The target is the bacterial toxin HicA: MNIDGLKNPKNVKFEDLLKICIHYFGKPRITGSHHIFKTPWKGDPRINIQKDGKMAKPYQVKMVLRALEKLEEKHGS

The starting binder is a 121-residue nanobody (VHH): EVQLVESGGGVVQPGGSLRLSCAASGFDFSLYGMSWVRQAPGKGPEWVSFIFFLGKTARYADSVKGRFTISRDNSKNTLYLQMNSLRPEDTALYYCAKPKSPTGTGFDLLSSQGTLVTVSS

Folding the sequences together gives this model.
């Protein structure tokens, strides 16, 4: 999946979202079903993703996209 | 194996336009920012432009601002450089480059031929 797929949060597979998060933020801490990622900032957006069947939860996809936008802004300035 | 193949260069008069393309394969193109770099005869590599992985932010060398536009099409794994108002000093071999890291703005020149742009009256 390419990263533009995150703009459609209801149609994102969990495994694709996980791969994207690992790529940018490294390995998650896993607690139950939660995959929790560190970010280089304090506070929001925080990255916590979970399966919903084969899919990611849409609100978590939206938070990941916000995190990627913030990452681009921090490195783009 | 990472491959970047540039095309679209040619000979054009000052004031002319060209659009360069860079076809990417062997990596997840949409996950990386991408650069254009040029090398004029007898000179070292000069960074030209960079576009981030989301495609929302682009940066340009002062020498090309307002004349060049970098863009990307992640569905085609292709990077573009629209070059307008070309000048003789834009004559160079143009390369696309992938950064070492997904968030890096640096570039690695991979073994590629580049595409030659010659601006001459």
């Amino acid at each position: 999946m390419n990263i533009d797929g995150l703009k459609n949060p209801k149609n994102v597979k969990f495994e694709d979202l996980l791969k994207i998060c690992i790529h940018y933020f490294g390995k998650p801490r896993i607690t139950g079903s939660h995959h929790i990622f560190k970010t280089p900032w304090k506070g929001d957006p925080r990255i916590n993703i979970q399966k919903d069947g084969k899919m990611a939860k849409p609100y978590q996809v939206k938070m990941v996209l916000r995190a990627l936008e913030k990452l681009e802004e921090k490195h783009g300035s | 194996e990472v491959q970047l193949v540039e095309s679209g260069g040619g000979v054009v008069q000052p004031g002319g336009s060209l659009r360069l393309s860079c076809a990417a394969s062997g990596f997840d193109f949409s996950l990386y920012g991408m650069s254009w770099v040029r090398q004029a005869p007898g000179k070292g590599p000069e960074w030209v432009s960079f576009i981030f992985f989301l495609g929302k932010t682009a940066r340009y060398a002062d020498s090309v601002k307002g004349r060049f536009t970098i863009s990307r099409d992640n569905s085609k794994n292709t990077l573009y450089l629209q070059m307008n108002s070309l000048r003789p000093e834009d004559t160079a071999l143009y390369y696309c480059a992938k950064p070492k890291s997904p968030t890096g703005t640096g570039f690695d020149l991979l073994s590629s031929q580049g595409t030659l742009v010659t601006v001459s009256s």

The site is mostly helical. It brings together HicA's Ile3, His23 and Tyr24 with a stretch near the C-terminus, where Leu68, Leu71 and His75 lie alongside the acidic Glu69 and Glu72. Numbering is sequential along each chain and follows no antibody scheme.

Every structure and binding outcome here is computed, and none has been measured. Each design is made from, and compared with, the best one so far, called the incumbent.

Problem: Consider F52S. Does it raise, lower, or preserve predicted binding?

Solution: It raises it, and F52S is carried forward. Phe52 lies against target Glu72, His75 and Gly76. Serine keeps only the Glu72 contact but adds a hydrogen bond to it. Nearby, binder Phe53 reaches target Ile3, and backbone bonding to Glu72 shifts from binder Lys56 and Thr57 to Gly55. A small hydroxyl side chain probably lets the loop settle around the glutamate.

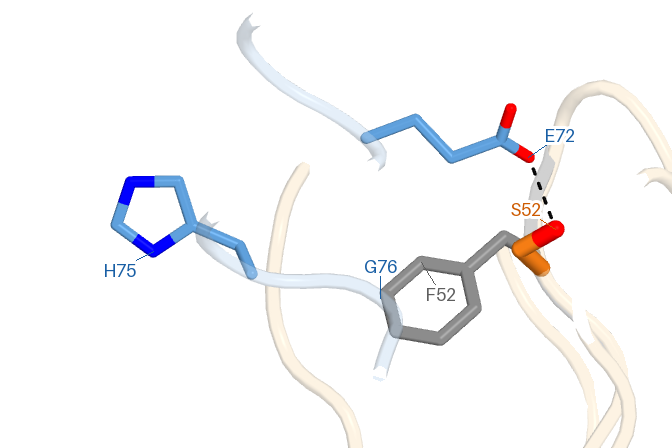
F52S beside target Glu72, His75 and Gly76, with the old side chain gray, the new one orange and target residues blue. Dashes in these pictures mark polar contacts in a single prediction; only those that persist from model to model count as bonds in the text.

Problem: How does Y32T/R59W look for binding?

Solution: Poor; predicted binding deteriorates sharply. In the incumbent, Tyr32 rests on target His23 and Arg59 on target Ser77. The variant cannot be placed reliably, so the cost could come from losing one ring, adding the other, or both.

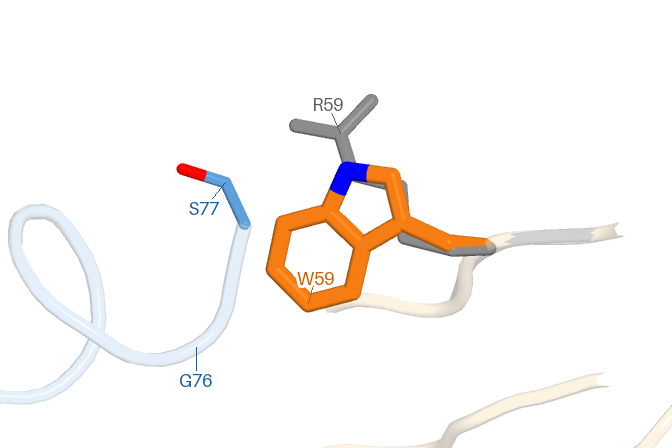
R59W overlaid on the earlier design's pose, near target Gly76 and Ser77.

Problem: How does T57Q change binding?

Solution: It boosts predicted binding, and this design becomes the incumbent. Thr57 touches target Gly76, while glutamine also lies against target Glu72. Its extra length plausibly bridges the two.

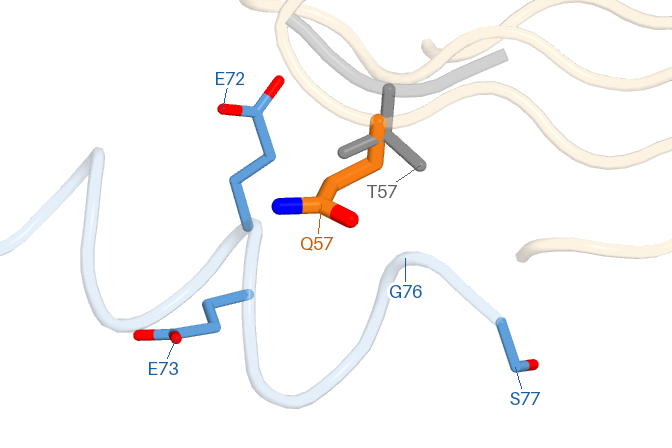
T57Q with target Glu72, Glu73, Gly76 and Ser77.

Problem: Does F50L/F53Y improve binding?

Solution: No, it makes predicted binding much worse. Phe50 only grazes target Gly76, whereas Phe53 nestles among target Ile3, Tyr24, Leu68 and Glu72. A hydroxyl may be unwelcome in that largely hydrophobic patch, but with paired substitutions and no dependable pose, this remains a guess.

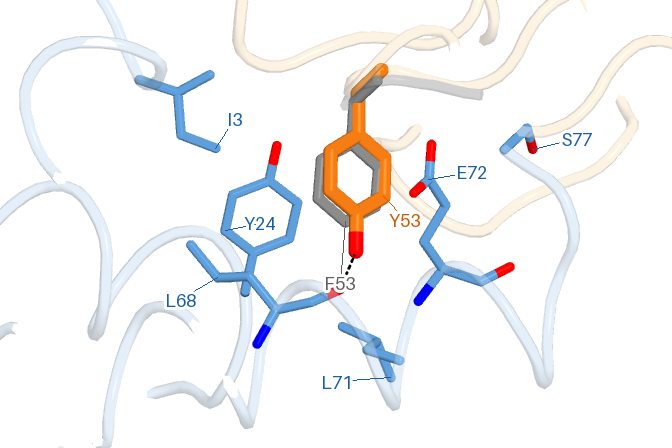
F53Y among target Ile3, Tyr24, Leu68, Leu71 and Glu72.

Problem: Consider L54V/G55T. Does binding rise, fall, or hold?

Solution: It is predicted to fall steeply. Leu54 contacts target Ile3, Leu68, Glu69 and Glu72, and the backbones of both binder residues hydrogen-bond to Glu72. No convincing complex emerges for the variant. Valine's shorter reach or the loss of glycine's flexibility could each disturb this turn.

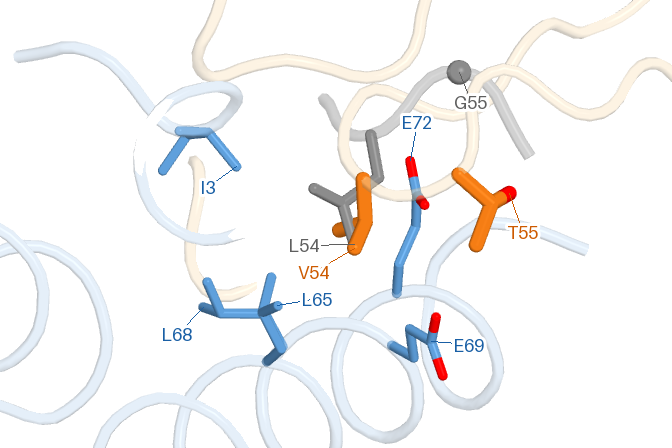
L54V/G55T with target Ile3, Leu65, Leu68, Glu69 and Glu72.

Problem: How does R59Q/P102L look for binding?

Solution: Poor, with a large predicted loss. Arg59 lies along target Gly76 and Ser77, and Pro102 sits against target His23 and Tyr24. The new contacts are uncertain. Replacing the rigid proline may loosen its loop, though the shorter, uncharged Gln59 could also contribute.

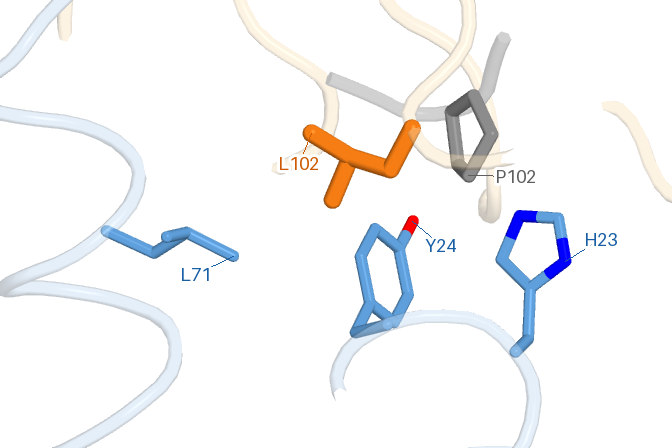
P102L beside target His23, Tyr24 and Leu71.

Problem: Briefly, what does G33S/T103L do to binding?

Solution: It strengthens predicted binding, and both substitutions join the incumbent. Binder position 33 has no consistent target contact before or after. Thr103 touches target Leu71, and leucine extends to target His75 as well. Broader hydrophobic packing is a plausible cause, although an indirect effect of Ser33 cannot be excluded.

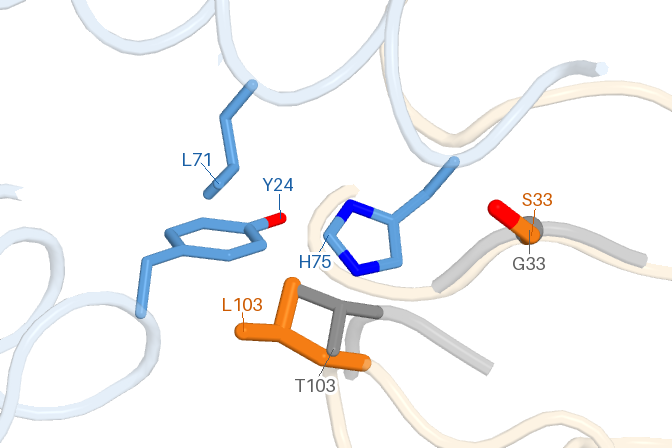
G33S/T103L with target Tyr24, Leu71 and His75.

Problem: Does L103G improve binding?

Solution: No, predicted binding gets worse. Glycine gives up leucine's contact with target Leu71 and only brushes His75. This single substitution supports the idea that a side chain here supplies useful packing.

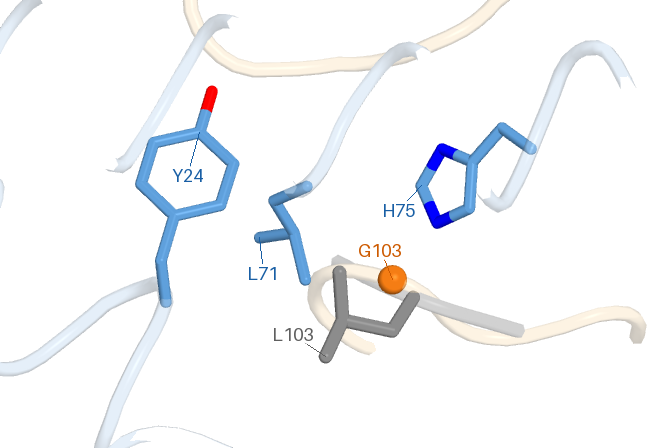
L103G with target Tyr24, Leu71 and His75.

Problem: Consider L31Y. Does it raise, lower, or preserve binding?

Solution: It lowers predicted binding. Leu31 fits against target Ile3, His23 and Tyr24. Tyrosine keeps the backbone hydrogen bond to Tyr24 but trades packing there for target Ile20, and bonds to the backbone of target Met1. Binder Asp28 and Ser30 lose their own bonds to Met1. The larger ring seems to rearrange its neighbours, and even a new salt bridge from Asp28 to target Lys19 does not compensate.

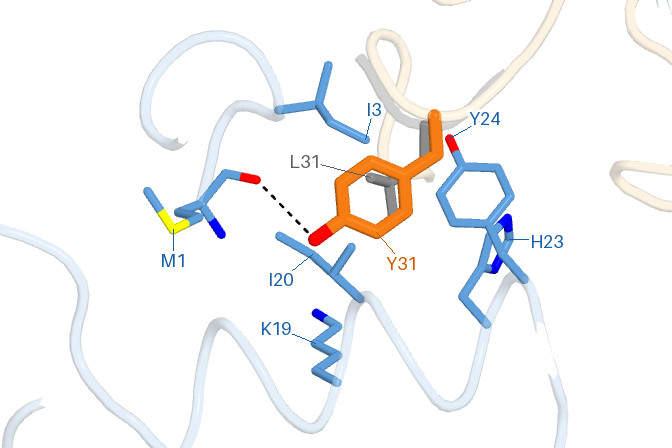
L31Y among target Met1, Ile3, Lys19, Ile20, His23 and Tyr24.

Problem: How does S52Y/F53W look for binding?

Solution: Poor; modelled binding drops a long way. Tyr52 bonds to the backbone of target His75 and Gly76 but loses serine's hydrogen bond to Glu72. Trp53 picks up target Leu71 while leaving Ile3 and Leu68. Together, the larger rings appear to exchange valuable contacts for less useful ones.

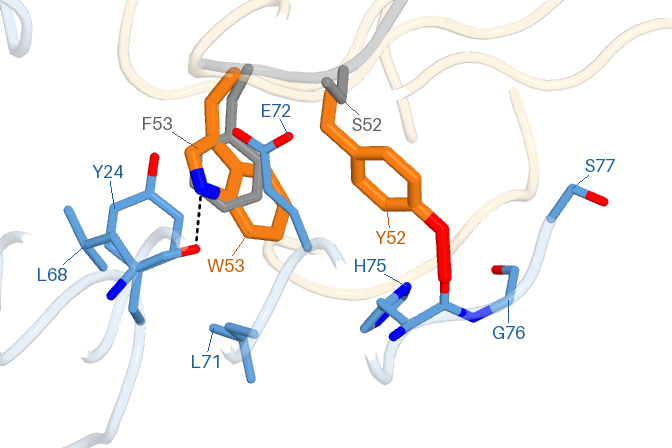
S52Y/F53W with target Tyr24, Leu68, Leu71, Glu72, His75 and Gly76.

Problem: How does L31N change binding?

Solution: It severely erodes predicted binding, leaving no trustworthy pose. Asparagine is close to leucine in size, but its polar amide is probably a poor replacement against target Ile3 and the rings of His23 and Tyr24.

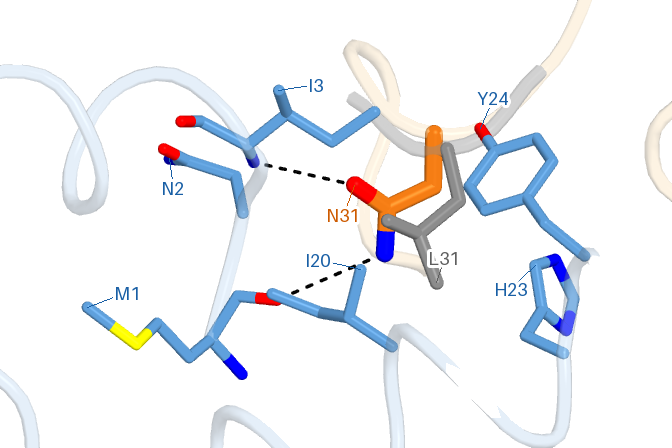
L31N near target Met1, Ile3, Ile20, His23 and Tyr24.

Problem: Does Q57G/L103E improve binding?

Solution: No, predicted binding is far worse. Gly57 loses glutamine's contact with target Glu72. Glu103 leaves target Leu71 and merely skims Tyr24 and His75. Both positions shed packing, and a charge is probably ill suited to the spot leucine occupies, so either could be responsible.

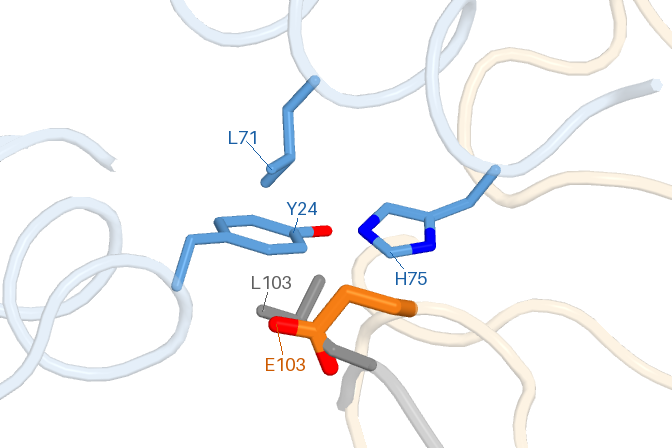
L103E beside target Tyr24, Leu71 and His75.

Problem: Consider L54N. Does binding rise, fall, or hold?

Solution: It falls sharply in the prediction, and the binder's placement becomes uncertain. Leu54 covers target Ile3 and Leu68 and lies along Glu69 and Glu72. An amide of similar size likely cannot reproduce that hydrophobic packing.

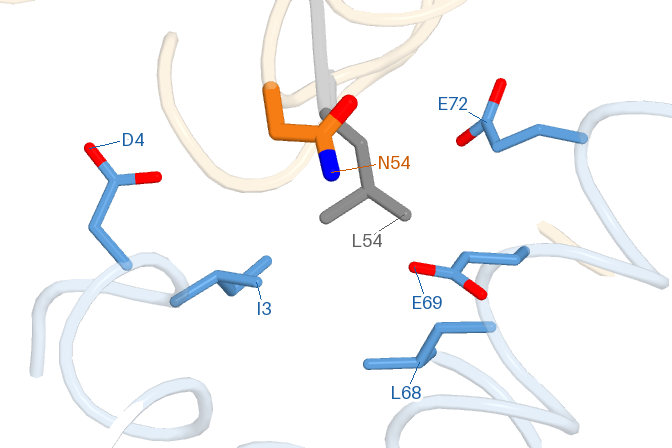
L54N with target Ile3, Asp4, Leu68, Glu69 and Glu72.

Problem: How does S52E look for binding?

Solution: Poor; computed binding deteriorates greatly. Ser52 hydrogen-bonds to target Glu72, and glutamate would put a longer, negatively charged side chain beside that acid. Repulsion is a reasonable inference, though there is no reliable pose to confirm it.

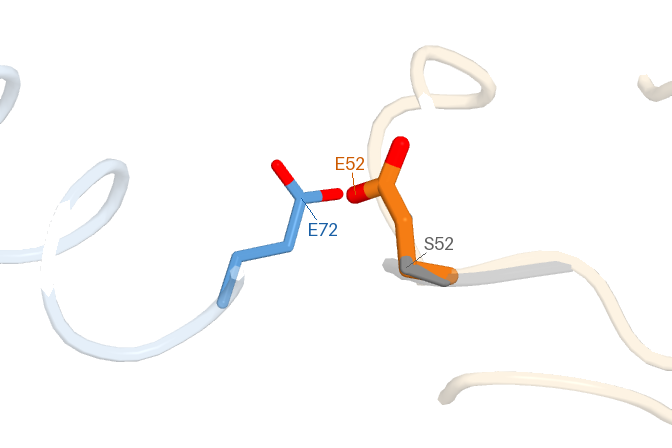
S52E overlaid on the earlier design's pose, beside target Glu72.

Problem: Briefly, what does D28T do to binding?

Solution: It weakens predicted binding. Asp28 rests against target Met1 and hydrogen-bonds to its backbone, while threonine hardly reaches it. The carboxylate seems to help hold HicA's N-terminus.

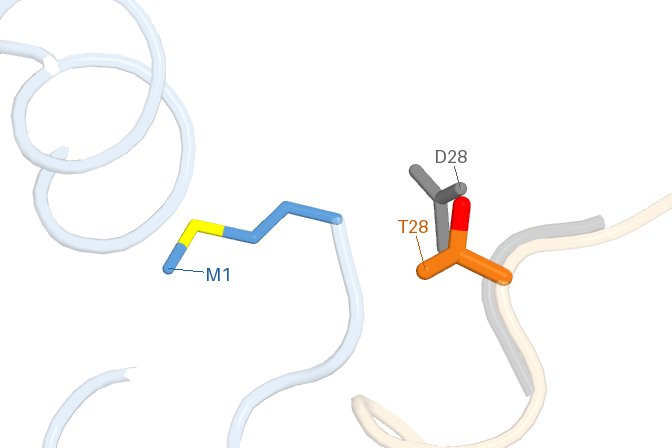
D28T beside target Met1.

Problem: Does L54H improve binding?

Solution: No, it makes predicted binding much worse. With no well-defined complex, histidine's contacts are unknown. Its polar ring probably suits target Ile3 and Leu68 less well than leucine does, echoing asparagine at this position.

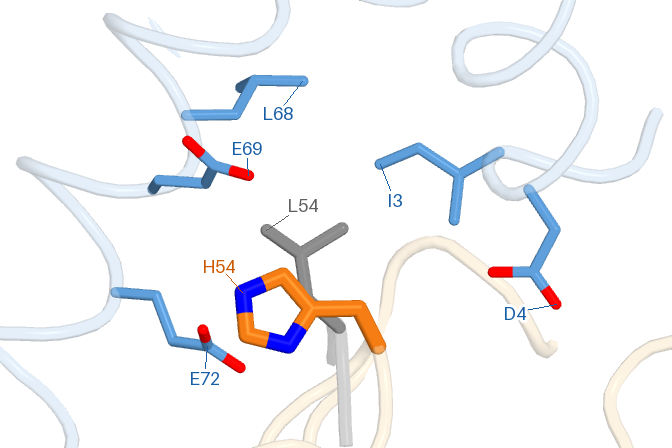
L54H overlaid on the earlier design's pose, with target Ile3, Leu68, Glu69 and Glu72.

Problem: Consider R59L. Does it raise, lower, or preserve binding?

Solution: It lowers predicted binding. Arg59 reaches target Ser77, whereas leucine makes only glancing contact with Gly76. A long, polar side chain may be a better match for the end of the target chain.

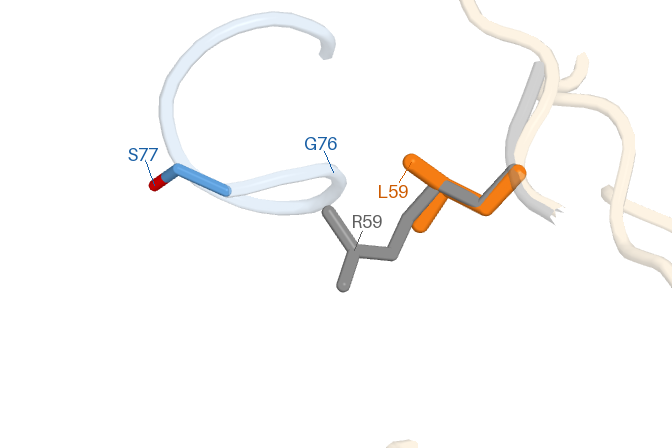
R59L near target Gly76 and Ser77.

Problem: How does D28E/L54F look for binding?

Solution: Unremarkable, with predicted binding about unchanged, so the incumbent stays. Phe54 keeps leucine's contacts and adds target Leu65. Glu28 still touches target Met1, but neither it nor binder Ser30 bonds to that backbone. A gain may offset a loss, or both substitutions may be nearly neutral.

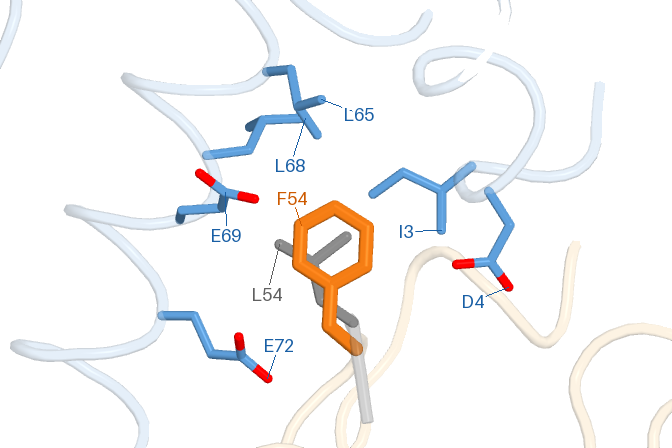
L54F among target Ile3, Leu65, Leu68, Glu69 and Glu72.

The best design overall carries G33S/F52S/T57Q/T103L. It is predicted to bind far better than the start, with moderate confidence in the modelled interface.

Its sequence is: EVQLVESGGGVVQPGGSLRLSCAASGFDFSLYSMSWVRQAPGKGPEWVSFISFLGKQARYADSVKGRFTISRDNSKNTLYLQMNSLRPEDTALYYCAKPKSPLGTGFDLLSSQGTLVTVSS

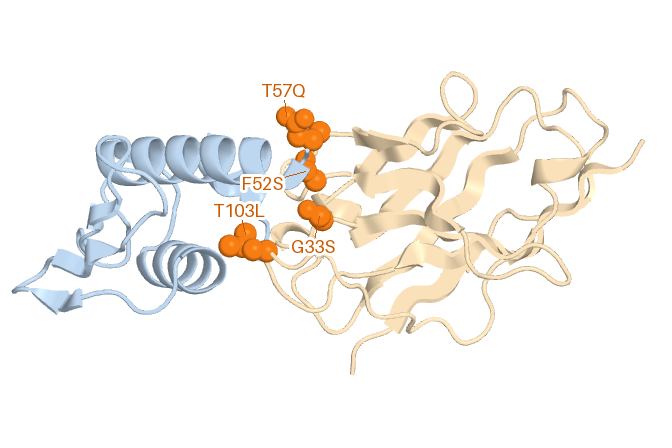
The final complex, with HicA pale blue, the nanobody pale orange and side chains that differ from the start as orange spheres.

So what does HicA want from a binder? The predictions favor hydrophobic side chains over its Ile3, Tyr24 and Leu68 patch, supplied by binder Leu31, Phe53 and Leu54. Leucine beats both asparagine and tyrosine at 31. At 54, phenylalanine appears tolerated, at least alongside D28E. Next door, binder Pro102 lies against target His23 and Tyr24, and a leucine at binder position 103 covers target Leu71 and His75.

The polar centre is target Glu72. Here the predictions favor a small hydrogen-bonding serine at binder position 52, backbone bonds from residues 54 to 56, and glutamine's reach at 57. At the edges, they prefer binder Asp28 by the target's N-terminus and Arg59 by its C-terminus.

The clearest things to avoid in the binder are asparagine at 31 or 54, histidine at 54, a negative charge at 52 and removal of the side chain at 103. Larger rings at 53, a charge at 103 and replacements for Tyr32, Gly55 or Pro102 also look risky in the predictions, though each appears only alongside another substitution.